# Side-chain swaps in a minibinder against an SH2 domain-containing protein

An arginine stood out at this site, carrying its positive charge on a strand beside a polar loop. It belonged to our target, an SH2 domain-containing protein from Osteoglossocephalai.

The target sequence: MAQQEEPLYDFPEPTQPPGQRFQGHHRGRGSLKSISILDRLLLTGPVWFQLSINPATALHILQREPPGTFLVRKSRTSQRNVLCVRLADDSVPSFVQQFGIREEQSTLSLETSTISFPDLPRLVSFYCISRDVLPFPLELPEAIAKATSHKELESISHMGIGG

Our starting minibinder, 91 residues long: SYEIDADSVLAMAEEDETAEDQIPQVRLFMRRVRHLIKKGPKKYRKDYKRILKNAEIILGMLEKGEGKTYPELKKDFLNLIREAKRVIRAQ

Backbone model:
């Protein structure tokens, strides 16, 4: 689905299964399912996938956030996406580290990793639970992590930069 | 660990095209160097203090728009980051 409403996203798979578009629908079975990290990322791309920002803006944003907070931007010099992370090292305050994202044959990987993914949401989702080449797992922004519905996540995504 | 990922700092600094955008990068670098002075080996403290002093001079010129041109200040800053990288590697 090539939507004008999600210009920053490249979704490698089609829309979520029909049951997930009706989140409240699933509750009626007595099963309480939490929204997956991947779904949270898919719904909030404008928050973390920031194609147009430069390093100074990325630094300003991330310096104000807890350690582990991240965003993805596009480097003007390499023309590649880069993952920018607020460091969690207690001995090194307010540092932001940049990790290049290599794209080869329609797959993505962090430049220093051998693990590849079909798209950015899956790459980021993996690093929210695993360190691999990162010093610590990525942390979802608190509002995104705490949201209990797709509508709440979509609302967060529409708040924009200003925040 | 007292290591700075100087390659990440260098990459971000190389990408900036204006004095206005370079200023926060110099301030971040200075924070990293102050941390190394405080928590790093005493043997290299003098080197880091010299690096910090030079970064303060570059920052002052960037903020005032006086002295050297931006391309010259950018070159000086990049060389200062490379100097810090060399000191870190020697540890």
């Amino acid at each position: 689905m090539a939507q004008q409403e999600e210009p920053l996203y490249d979704f490698p798979e089609p829309t979520q299964p029909p049951g997930q578009r009706f989140q409240g629908h699933h509750r009626g079975r007595g099963s309480l399912k939490s929204i997956s990290i991947l779904d949270r990322l898919l719904l909030t791309g404008p928050v973390w996938f920031q194609l147009s920002i430069n390093p100074a803006t990325a630094l300003h944003i991330l310096q104000r956030e807890p350690p582990g907070t991240f965003l993805v931007r596009k480097s003007r010099t390499s023309q590649r996406n880069v993952l920018c992370v607020r460091l969690a090292d207690d001995s090194v305050p307010s540092f932001v580290q940049q990790f290049g994202i290599r794209e080869e044959q329609s797959t993505l990987s962090l430049e220093t990793s051998t693990i590849s993914f079909p798209d950015l949401p899956r790459l980021v989702s993996f690093y929210c639970i695993s360190r691999d080449v990162l010093p610590f797992p990525l942390e979802l922004p608190e509002a995104i992590a705490k949201a209990t519905s797709h509508k709440e996540l979509e609302s967060i995504s529409h708040m924009g930069i200003g925040g | 660990s007292y290591e700075i990922d100087a390659d990440s700092v260098l990459a971000m600094a190389e990408e900036d095209e204006t004095a206005e955008d370079q200023i926060p990068q110099v301030r971040l670098f200075m924070r990293r160097v102050r941390h190394l002075i405080k928590k790093g080996p005493k043997k290299y403290r003098k080197d880091y203090k010299r690096i910090l002093k030079n970064a303060e001079i570059i920052l002052g010129m960037l903020e005032k728009g006086e002295g050297k041109t931006y391309p010259e200040l950018k070159k000086d800053f990049l060389n200062l980051i490379r100097e810090a990288k060399r000191v870190i590697r020697a540890q």

Every structure and binding effect here was computed, and would need experiments to confirm it. Each round began from the best design so far, which we will call the parent.

## Round 1: A11T

We began in the binder's first helix, where A11 grazed the target's Q98. Threonine sharply reduced predicted binding. No reliable pose emerged, but a side chain branched so near the backbone may have strained the helix or crowded the interface.

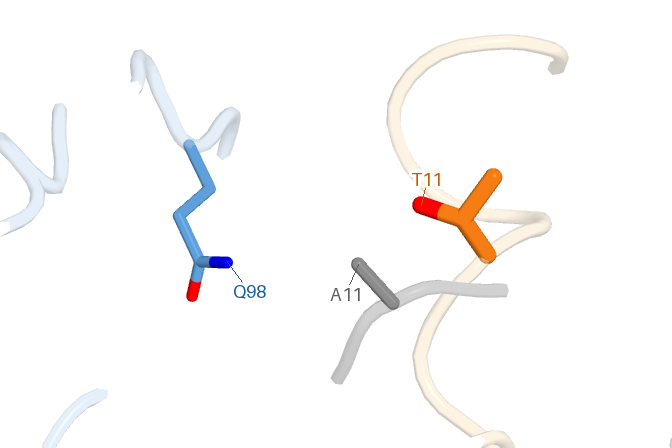
A11T on the parent's pose near Q98, with the old side chain gray, the new one orange and target residues blue. Dashes in these pictures mark polar contacts in a single prediction; only those that persist from model to model count as bonds in the text.

## Round 2: E15L

Farther along that helix, E15 formed a salt bridge with the target's arginine, R73. It also hydrogen-bonded to S75 and the R76 backbone, and lay against P55, S75, R76 and T77. With leucine, predicted binding was greatly reduced. The binder could not be placed confidently, probably because leucine offered neither the charge nor the hydrogen bonds.

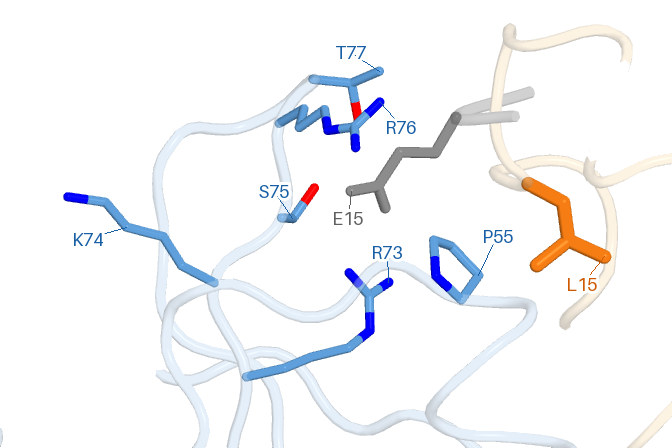
E15L on the parent's pose, among target residues R73, S75 and R76.

## Round 3: E15D

Aspartate at the same position kept the charge facing target R73 but shortened the side chain by one carbon. Predicted binding fell steeply, leaving no dependable pose. Charge alone apparently did not suffice, and glutamate's reach seemed to matter too.

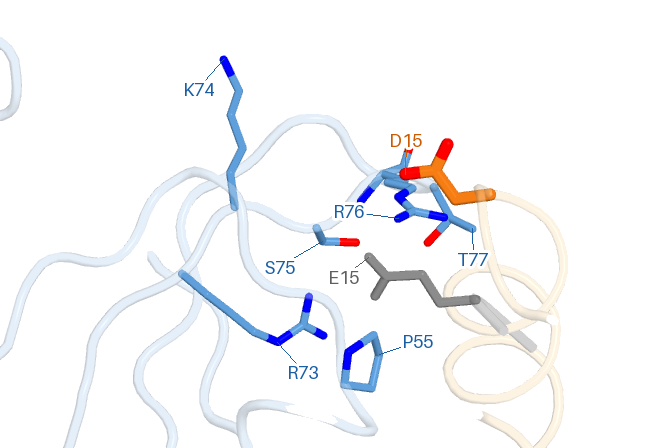
E15D overlaid on the parent's pose beside target R73, S75 and R76.

## Round 4: P24K

In the binder's second helix, P24 brushed the target's A56 and L59. The swap to lysine reduced predicted binding severely. Without a trustworthy pose, we could only suspect that a long, charged side chain suited those nonpolar neighbors poorly, or that proline had helped shape the helix.

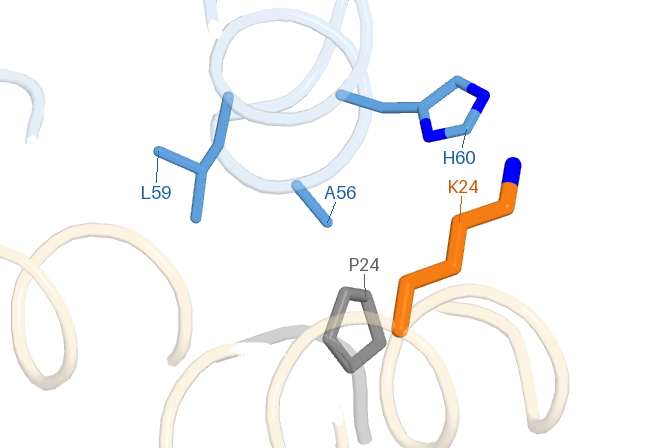
P24K near target A56, L59 and H60.

## Round 5: E14L/R31F

This pair replaced charges with hydrophobic groups on both helices. Binder E14 had lightly touched target T77, while binder R31 skimmed Q63 and F95. Predicted binding was much reduced, and the pose became uncertain. Neither swap was tried alone, so either could have been responsible.

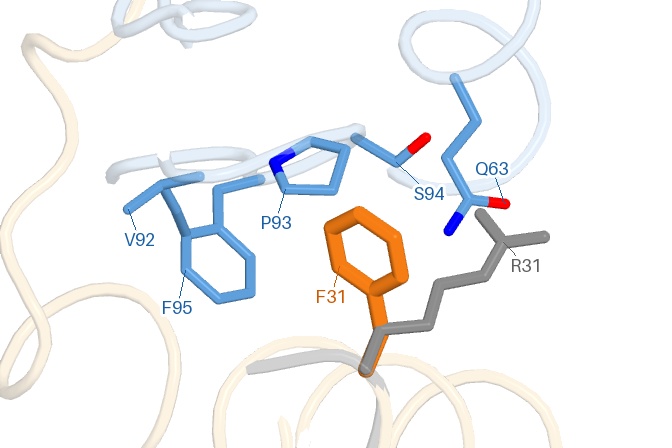
R31F on the parent's pose, near target Q63, P93, S94 and F95.

## Round 6: S1E/S8T

At the binder's tip, S1 just reached the target's D89 and S91. In the first helix, S8 rested on target Q97 and hydrogen-bonded to the Q98 backbone. Changing both brought a large reduction in predicted binding, with no convincing pose. Threonine's extra methyl may have crowded the strand, or the new glutamate may have been repelled by D89.

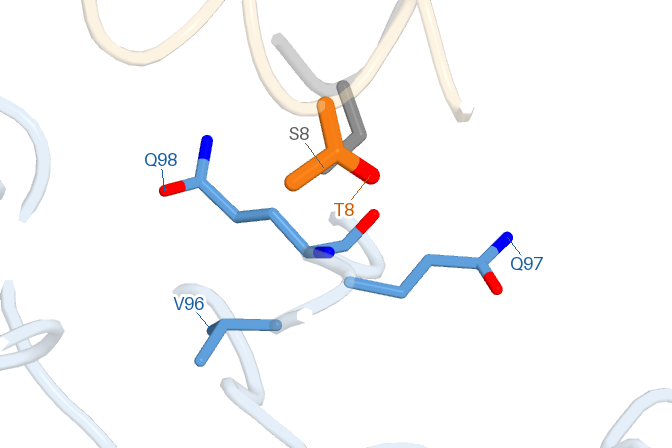
S8T on the parent's pose, alongside target V96, Q97 and Q98.

## Round 7: D21M

D21, in the binder's second helix, hydrogen-bonded to target N54 and sat against A56. Methionine left predicted binding far lower and the pose unresolved. Losing the polar link to N54 was a plausible cause.

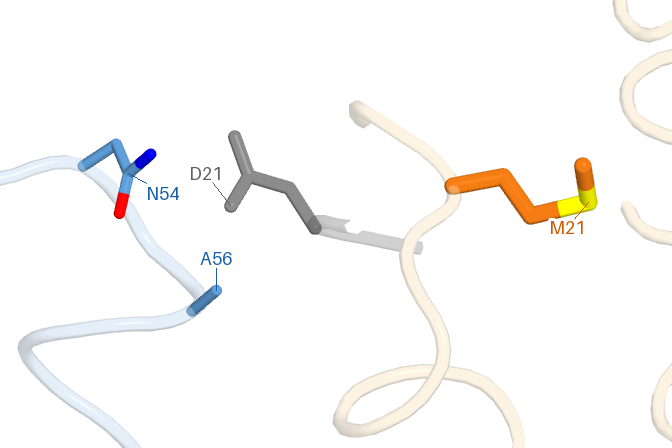
D21M overlaid on the parent's pose beside target N54 and A56.

## Round 8: D16E

In the loop between the binder's first two helices, D16 made glancing contact with target P55 and A56. Lengthening it to glutamate greatly improved predicted binding, and this design became the parent.

E16 settled against P55 and hydrogen-bonded to N54 and the A56 backbone. Elsewhere, binder D5 lost its hydrogen bond and packing with Q97, and binder H35 lost its bond to the S91 backbone. Extra reach offered one explanation for the gain, though simply removing an ill-suited aspartate offered another.

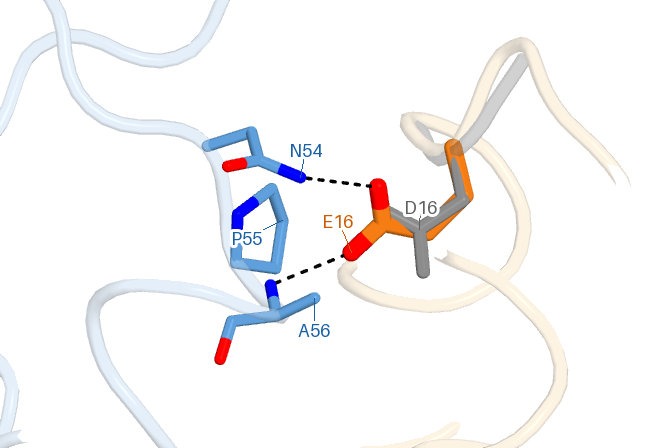
D16E beside target N54, P55 and A56.

## Round 9: I4L/E17D

Binder I4, in the first helix, grazed target Q97, while E17 in the binder's loop formed a salt bridge with R76. After both swaps, predicted binding was essentially unchanged, so the parent stayed. L4 found no lasting contact, and binder E15 stopped packing against R76. D17 kept the salt bridge, however, which may explain the tolerance.

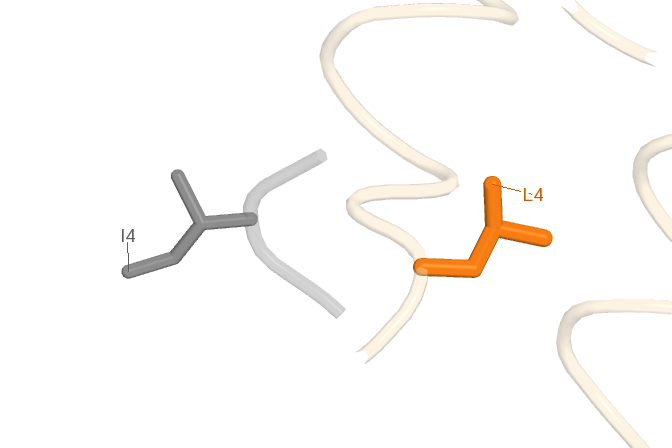
I4L with the old binder laid onto the new pose, and no target residue close enough to draw.

## Round 10: I4A/D5M

In the parent, first-helix neighbors I4 and D5 both only brushed target Q97. Alanine and methionine together improved predicted binding, and both were carried forward.

A4 still grazed Q97, but M5 now lay against target F95, as did binder V9. Binder E17 lost its salt bridge to R76, and E15 its packing there. Better hydrophobic cover for the aromatic ring likely outweighed those losses, although neither swap could be credited alone.

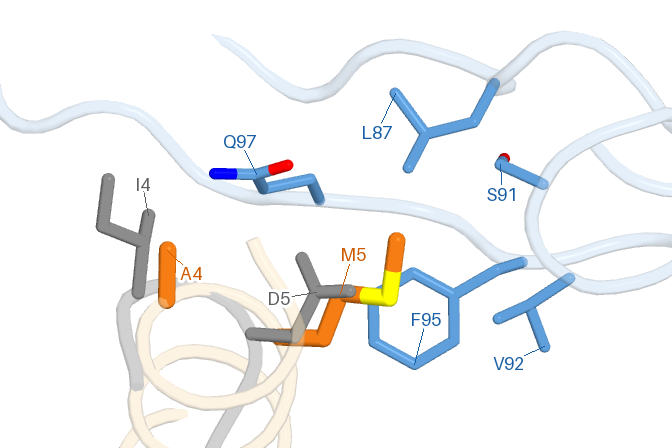
I4A/D5M near target L87, V92, F95 and Q97.

## Round 11: R32L

From the binder's second helix, R32 also leaned on target F95. Leucine produced a large improvement in predicted binding and gave us a new parent.

L32 itself only skimmed V92 and F95. Its binder neighbor R31, however, traded packing on target P93 for a hydrogen bond to that residue's backbone and packing on S94. Removing a bulky, charged group from a nonpolar patch may have mattered more than anything leucine added.

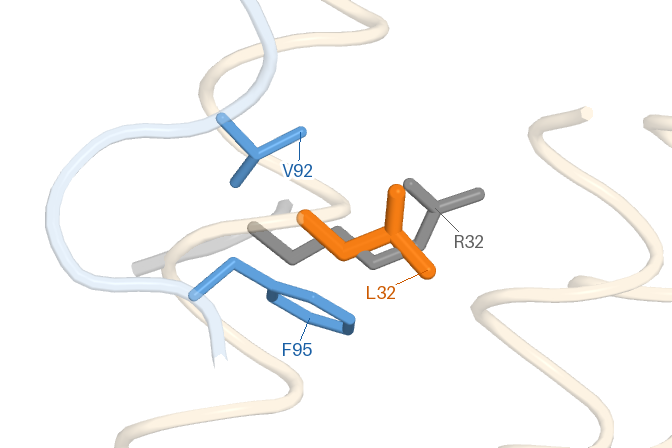
R32L beside target V92 and F95.

## Round 12: E16A

Back in the binder's loop, E16 rested on target P55 and hydrogen-bonded to N54 and the A56 backbone. Trimming it to alanine left predicted binding about the same, and E16 was retained. A16 had no steady contact, so those interactions appeared dispensable in this parent. The gain in round 8 may therefore have come mostly from removing aspartate, something the contacts did not explain.

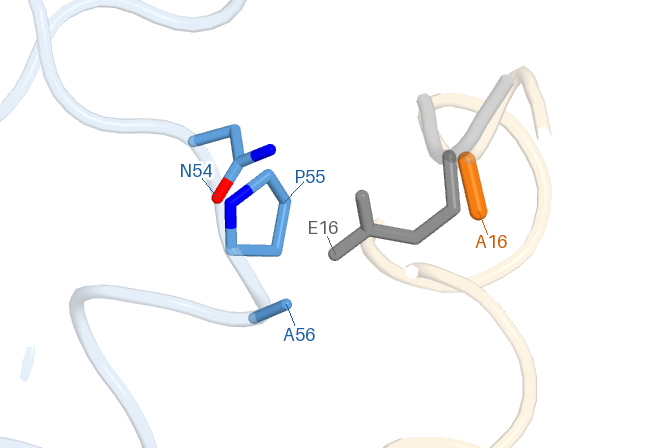
E16A beside target N54, P55 and A56.

## Round 13: M5E/Q25R

By now, binder M5 lay against target V92 and F95, while Q25 in the second helix lightly met P55, A56 and L59. Placing charges at both positions strongly reduced predicted binding. No reliable pose remained, and either charge could have been costly against these nonpolar surfaces.

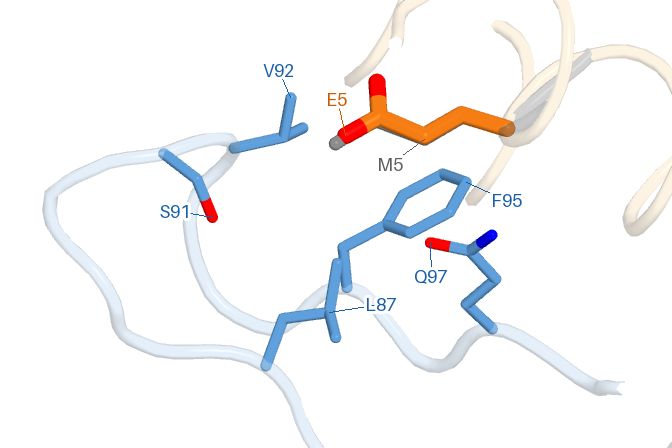
M5E on the parent's pose, near target L87, V92 and F95.

## Round 14: E15L/L32W

Here leucine replaced binder E15, the partner of target R73, S75 and R76, and tryptophan replaced binder L32, which grazed V92 and F95. Predicted binding dropped far below the parent's, with no credible pose. E15L alone had done similar damage earlier, so we learned little about tryptophan.

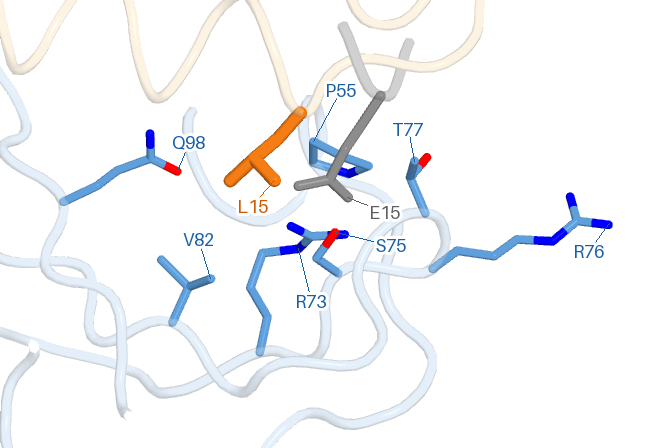
E15L among target P55, R73, S75, R76 and T77.

## Round 15: L32T

A smaller, more polar threonine took the place of binder L32, at the edge of target V92 and F95. Predicted binding held roughly steady, and the parent was kept. T32 packed against V92. Binder S8, M12 and H35 gained contacts with F95, L59 and S91 respectively, while R31 lost its packing on S94. Evidently, added contacts did not guarantee a gain, and leucine itself seemed inessential.

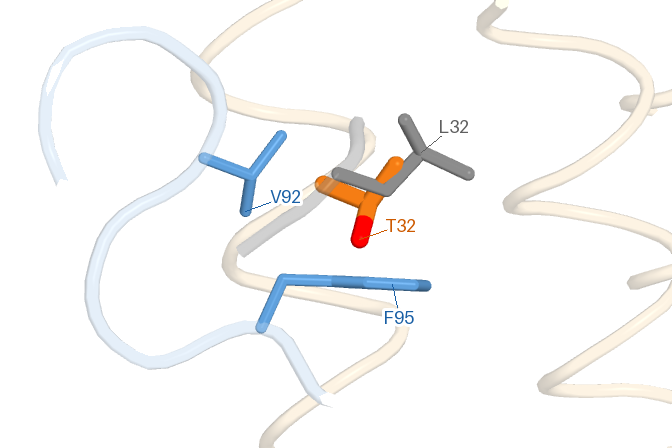
L32T beside target V92 and F95.

## Round 16: H35F

In this parent, second-helix H35 again hydrogen-bonded to the target's S91 backbone and rested on V92. Phenylalanine made no appreciable difference to predicted binding and was not adopted. F35 lay against S91 and V92, so ring packing may have offset the missing hydrogen bond.

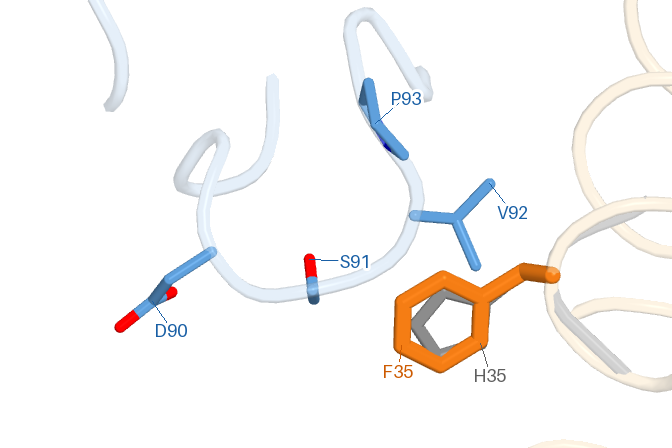
H35F beside target D90, S91, V92 and P93.

## Round 17: A4Y/L32M

Both binder residues had only faint contacts, A4 with target Q97 and L32 with V92 and F95. With tyrosine and methionine, predicted binding was effectively unchanged, and the parent stood. Y4 merely brushed Q97 and T112, M32 settled on V92, and binder R31 lost its bond to the P93 backbone. Both positions seemed to have room for varied side chains.

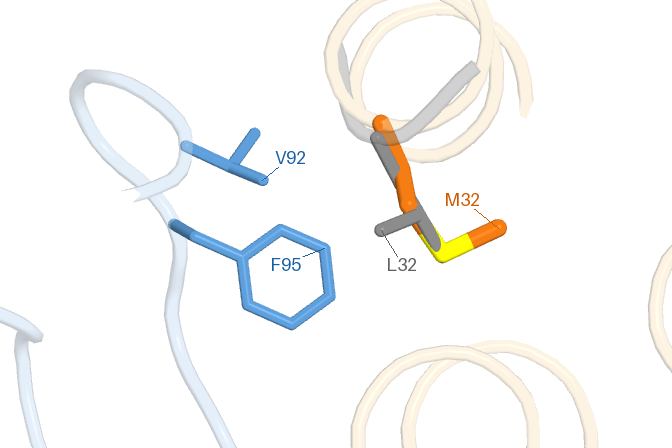
L32M beside target V92 and F95.

## I4A/D5M/D16E/R32L together

The best design was the parent from round 11, with a confidently modelled interface and predicted binding greatly improved over the start.

Its sequence: SYEAMADSVLAMAEEEETAEDQIPQVRLFMRLVRHLIKKGPKKYRKDYKRILKNAEIILGMLEKGEGKTYPELKKDFLNLIREAKRVIRAQ

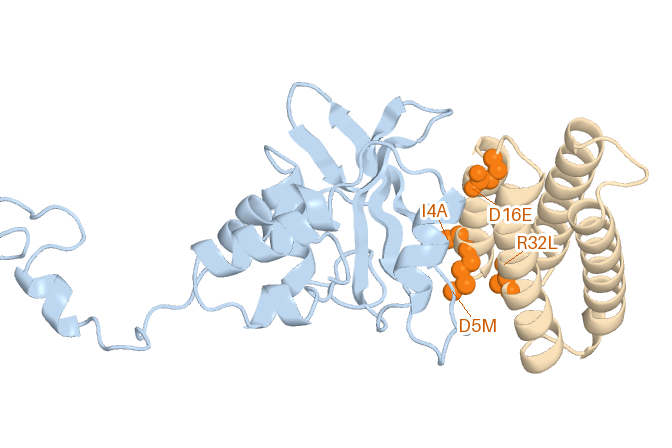
The whole final complex, with the target pale blue, the binder pale orange and the I4A/D5M/D16E/R32L side chains as orange spheres.

So what did this target want? On its polar side, the predictions favored glutamate at binder position 15, reaching target R73, S75 and the R76 backbone, and aspartate at 21, bonding to N54. Near the target's Q97 and Q98, the favored design kept small side chains at S8 and A11, with M12 lying between P55 and Q98.

Around target F95, the predictions favored nonpolar cover, supplied by binder M5, V9 and L28, while R31 and a ring at 35 met the loop from S91 to S94. Binder position 32 accepted leucine, threonine or methionine, position 16 accepted glutamate or alanine, and position 4 appeared permissive.

The predictions argued against aspartate at 16, arginine at 32, leucine or aspartate at 15, threonine at 11, methionine at 21 and lysine at 24. More tentatively, they favored keeping new charges off the nonpolar surfaces facing binder positions 5 and 25.